Scientist: The target is a lysozyme inhibitor LprI family protein from Collimonas sp., with this sequence: MFKVGVAVVIAVLFFHANSFADDGKSFTKQFYICEKKADAVTPEILDCVSQEFTKQDVRLNKAYRDLLSKLPQEKAEELRKVQRAWLGYVQAKCSFLYDGHELSGQEDRVAANYCSIQERAERATDLELLSNRF

The starting minibinder is: DDFIEFLASIAGSGGGEDALNAITAKLFALKRLLERQLDEAEKALKKSGGKDKKLKKIIKRLKKRVKQVMKYLNDVQYARDEMWDDDDD

All structures and binding effects here are model predictions, so experiments might show something different. What do the binder mutations Q77K, D81R and E82M do?

Colleague: The modelled interaction gets much weaker, with no reliable placement of the binder. Binder Gln77 hydrogen-bonds to target Asp57 and Asn61, while binder Asp81 pairs with target Arg80 and Arg84, and binder Glu82 with the latter. Removing both acids and adding positive charge probably repels those arginines. The start remains the working design.

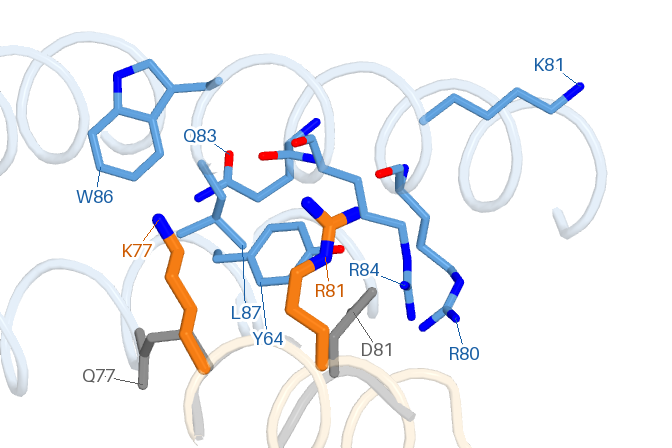
D81R and Q77K overlaid on the earlier pose near target Tyr64, Arg80 and Arg84, with old side chains gray, new ones orange and target residues blue. In every panel, a dashed line is a polar contact in that particular model; the description keeps to bonds found in a majority of the models.

Scientist: What about R32F, D81N and D85I?

Colleague: This step scores below the working design. Binder Phe32 loses arginine's salt bridge to target Asp47. Binder Asn81 and Ile85 still touch target Tyr64 and Arg80, respectively, but cannot form salt bridges.

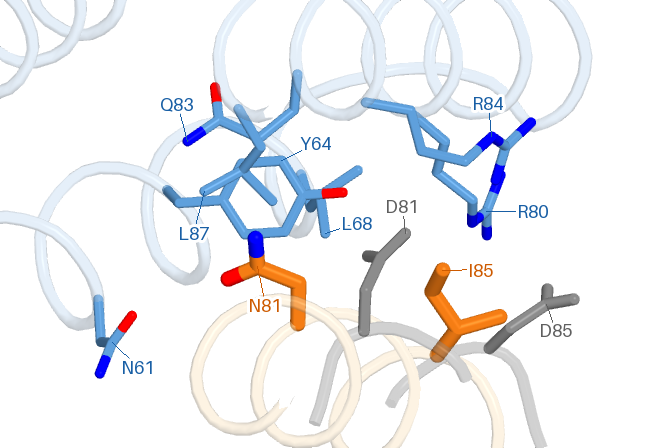
D81N and D85I beside target Tyr64, Arg80 and Arg84.

Scientist: And L45N with M70S?

Colleague: They are predicted to be very damaging. Binder Leu45 rests on target Leu103, and binder Met70 on target Cys94, Ser95 and Tyr98. The polar replacements lose these contacts, suggesting that nonpolar packing matters here.

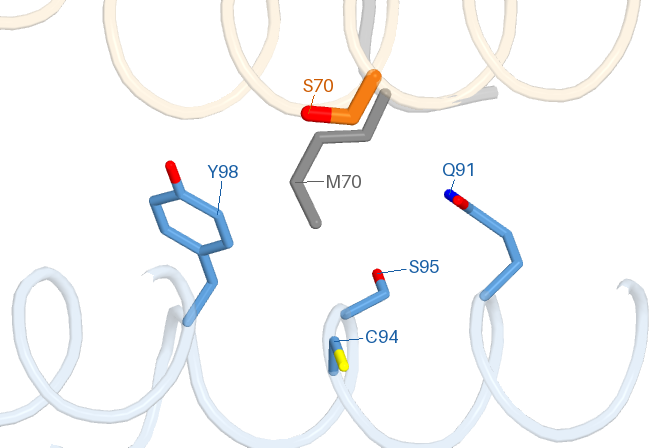
M70S near target Gln91, Cys94, Ser95 and Tyr98.

Scientist: How do M70D, R80H and D81E fare?

Colleague: They are expected to reduce affinity. Binder Asp70 hydrogen-bonds to target Tyr98 but covers less than methionine, and binder His80 stays against target Asn61. Binder Glu81 keeps the charge yet loses the salt bridges, so geometry seems to count too.

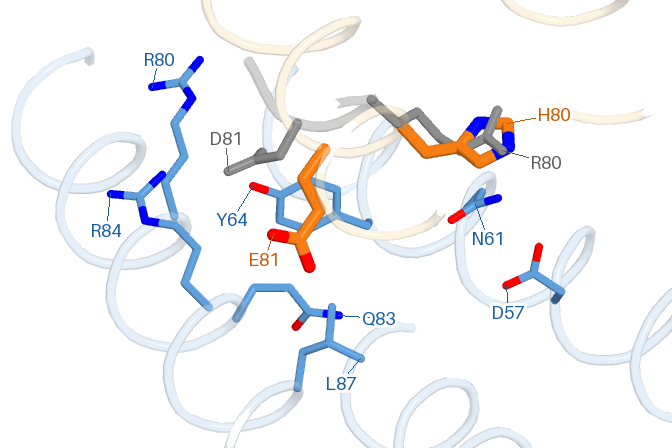
D81E and R80H with target Asn61, Tyr64, Arg80 and Arg84.

Scientist: What happens with E35Y and K63P?

Colleague: The pair is computed to be highly unfavorable, and no dependable pose emerges. Binder Glu35 hydrogen-bonds to target Tyr98 and Asn113, where a bulky ring may not fit. Binder Lys63 only grazes the target, but proline could disrupt its helix.

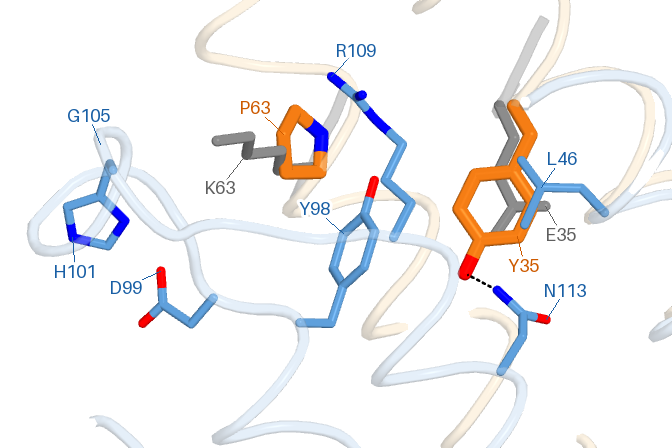
E35Y and K63P near target Tyr98, Asp99 and Asn113.

Scientist: Suppose the mutations are L38T, V66Y and Y78R?

Colleague: The modelled interaction gets weaker, and the binder shifts. Its Thr38 and Tyr66 lose packing against target Arg109 and Tyr98, respectively. Binder Arg78 gives up tyrosine's hydrogen bonds to the target backbone and puts a positive charge beside target Arg84.

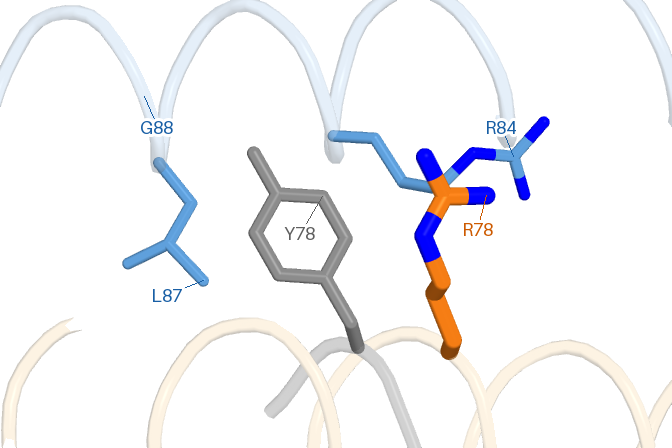
Y78R beside target Arg84, Leu87 and Gly88.

Scientist: What do R32Q, D39G and E82K do?

Colleague: They are predicted to be damaging. Each removes a salt bridge, to target Asp47, Arg109 and Arg84 in turn. Binder Gln32 hydrogen-bonds to target Ser50 and binder Asp88 pairs with target Arg80, apparently without making up the loss.

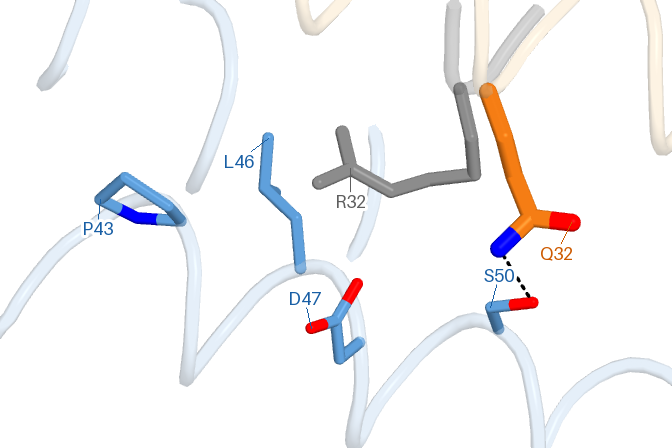
R32Q with target Pro43, Leu46, Asp47 and Ser50.

Scientist: And F28G with R32E?

Colleague: That scores far below the working design, still the original sequence, and leaves the pose uncertain. Glycine removes the binder ring lying against target Phe53, while glutamate would face target Asp47 with a like charge.

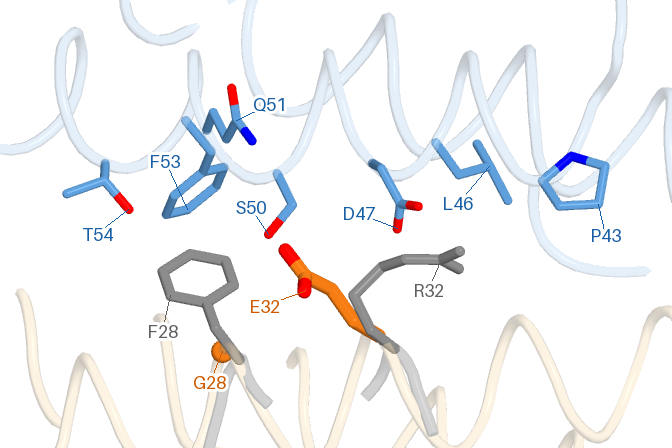
R32E and F28G overlaid on the earlier pose near target Asp47 and Phe53.

Scientist: What about D39Y, K63L and E82D?

Colleague: These are expected to enhance affinity, and all three enter the working design. Binder Tyr39 trades a salt bridge with target Arg109 for packing on target Thr42, Pro43 and Gln106. Binder Leu63 settles against target Tyr98 and Asp99, and the binder's shorter Asp82 pairs with both target Arg80 and Arg84. Any of them could supply the gain.

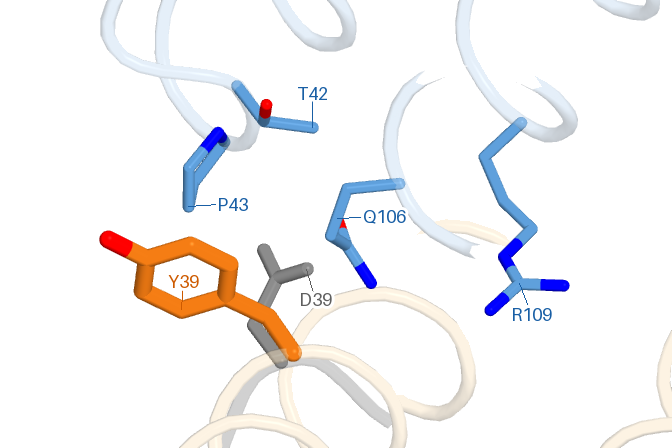
D39Y among target Thr42, Pro43, Gln106 and Arg109.

Scientist: How do F28Y, K67F and Y78L compare with that?

Colleague: They are predicted to be tolerated, with no real gain, and are not kept. Binder Tyr28 still meets target Phe53. Binder Phe67 exchanges a salt bridge to target Asp99 for packing there and on target Ser95 and Tyr98, while binder Leu78 retains only target Arg84. Gains and losses may cancel.

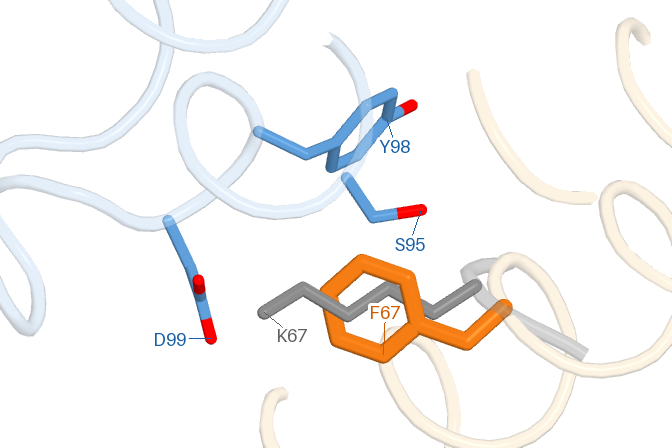
K67F beside target Ser95, Tyr98 and Asp99.

Scientist: What follows from R32M, L38N and R80Y?

Colleague: The modelled interaction gets far weaker. Binder Asn38 gains hydrogen bonds to target Gln106 and Arg109, and binder Tyr80 leans on target Asn61. However, binder Met32 keeps only target Ser50, and losing arginine's links to target Pro43 and Asp47 may outweigh those additions.

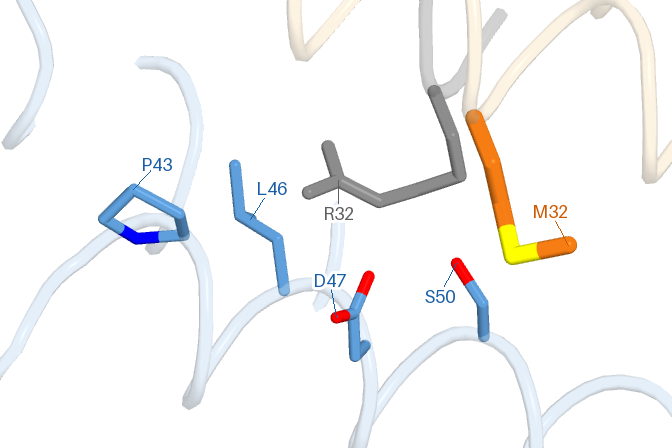
R32M near target Pro43, Leu46, Asp47 and Ser50.

Scientist: And Y39I with W84A?

Colleague: This step is computed to be strongly unfavorable. Binder Ile39 no longer reaches target Thr42, and binder Ala84 loses tryptophan's packing across target Asn61, Tyr64 and Arg65. Both rings plausibly cover surface that smaller side chains cannot.

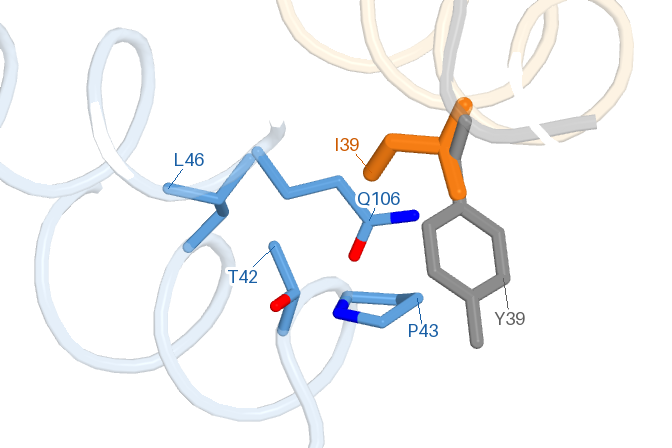
Y39I with target Thr42, Pro43, Leu46 and Gln106.

Scientist: What do L63H and D82W give?

Colleague: They score below the working design. Binder His63 hydrogen-bonds to target Tyr98 but leaves target Asp99. Binder Trp82 forfeits the salt bridges to target Arg80 and Arg84, a likely cost at this basic patch.

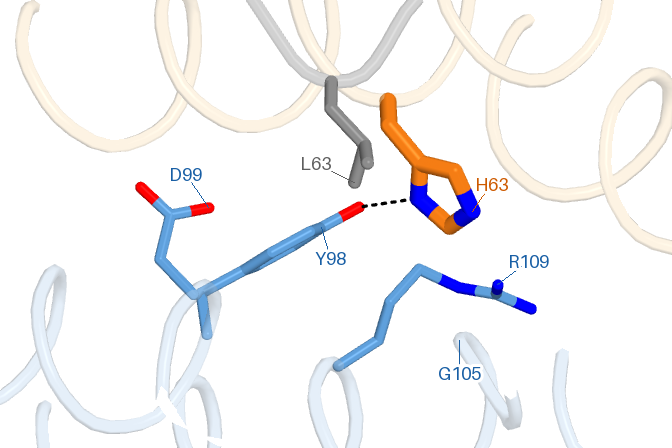
L63H near target Tyr98, Asp99 and Arg109.

Scientist: How about R32A and V66L?

Colleague: The pair is expected to reduce affinity. Binder Leu66 touches target Tyr98 as valine does, whereas binder Ala32 hardly reaches target Asp47. The missing arginine is the likelier cause, though it is not changed alone.

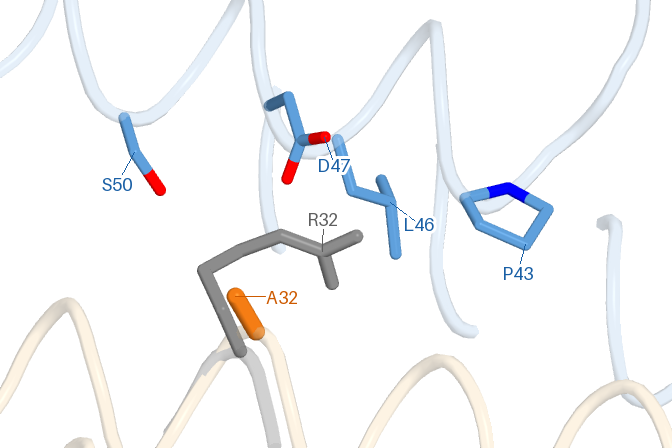
R32A beside target Pro43, Leu46, Asp47 and Ser50.

Scientist: And F28L with D85A?

Colleague: The modelled interaction gets stronger, so both join the working design. Binder Leu28 keeps the contact with target Phe53, while binder Ala85 loses a salt bridge to target Arg80. Elsewhere, the binder's Arg32 and Arg80 gain packing on target Asp47 and Asn61, but the contacts do not clearly explain the improvement.

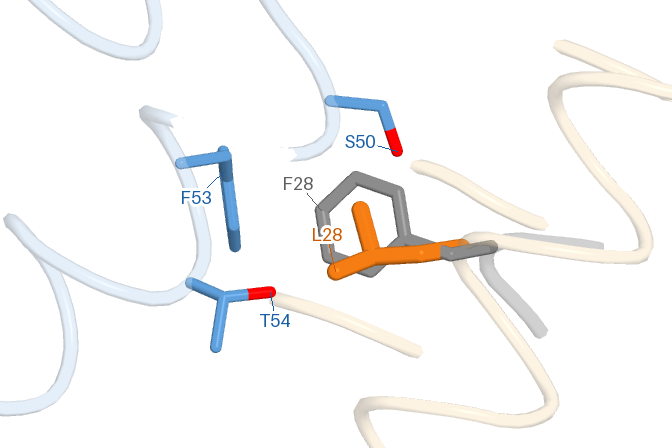
F28L with target Ser50, Phe53 and Thr54.

Scientist: What happens with R80Q and D81I?

Colleague: They score about level with the working design, which stays unchanged. Binder Gln80 only brushes target Asn61. Binder Ile81 loses the salt bridges but nestles against target Tyr64, Gln83, Arg84 and Leu87, so packing may substitute for charge here.

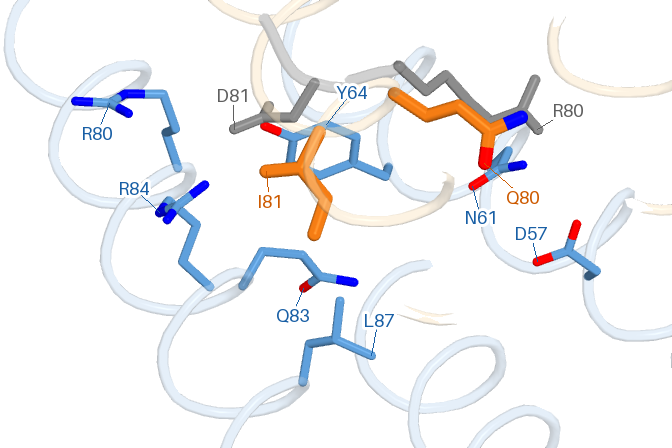
D81I and R80Q near target Asn61, Tyr64, Gln83, Arg84 and Leu87.

Scientist: And Y39F with Y78F?

Colleague: These are computed to be neutral and are not carried forward. Both binder rings keep their packing. Binder Phe78 loses the hydrogen bonds to the backbone of target Arg84 and Gly88, suggesting that the rings matter more than their hydroxyls.

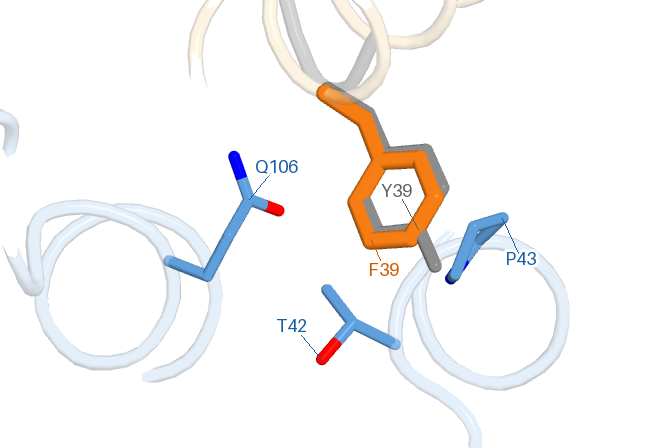
Y39F beside target Thr42, Pro43 and Gln106.

Scientist: Which design is best overall?

Colleague: The one carrying F28L, D39Y, K63L, E82D and D85A, which is predicted to bind more strongly than the start: DDFIEFLASIAGSGGGEDALNAITAKLLALKRLLERQLYEAEKALKKSGGKDKKLKKIIKRLLKRVKQVMKYLNDVQYARDDMWADDDD

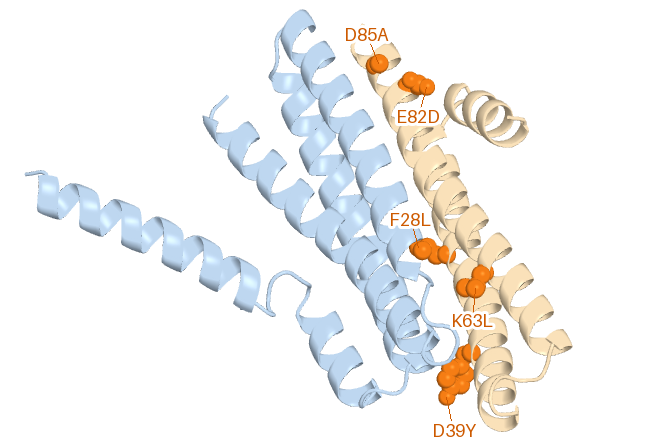
The final complex, with the target pale blue, the binder pale orange and the mutated side chains as orange spheres.

Scientist: So what does this target want from a binder?

Colleague: The predictions favor two helices that combine matched charges with nonpolar packing, although every step changes several residues, so individual roles are inferred.

On the binder's second helix, they favor Arg32 facing target Asp47, since every variant replacing it scores lower. They also favor binder Glu35 hydrogen-bonding to target Tyr98 and Asn113, leucine or a ring at binder position 28 against target Phe53, and an aromatic at binder position 39 over target Thr42 and Pro43.

On the third helix, they favor the binder's nonpolar Leu63, Val66 and Met70 around target Tyr98, a ring at binder position 78 against target Arg84 and Leu87, and binder Trp84 on target Tyr64. Aspartates at binder positions 81 and 82 suit target Arg80 and Arg84, though isoleucine is tolerated at the first, and binder position 85 needs no acid.

They disfavor positive charge facing those arginines, an acid facing target Asp47, proline within the helix, and small replacements for binder Met70 or Trp84.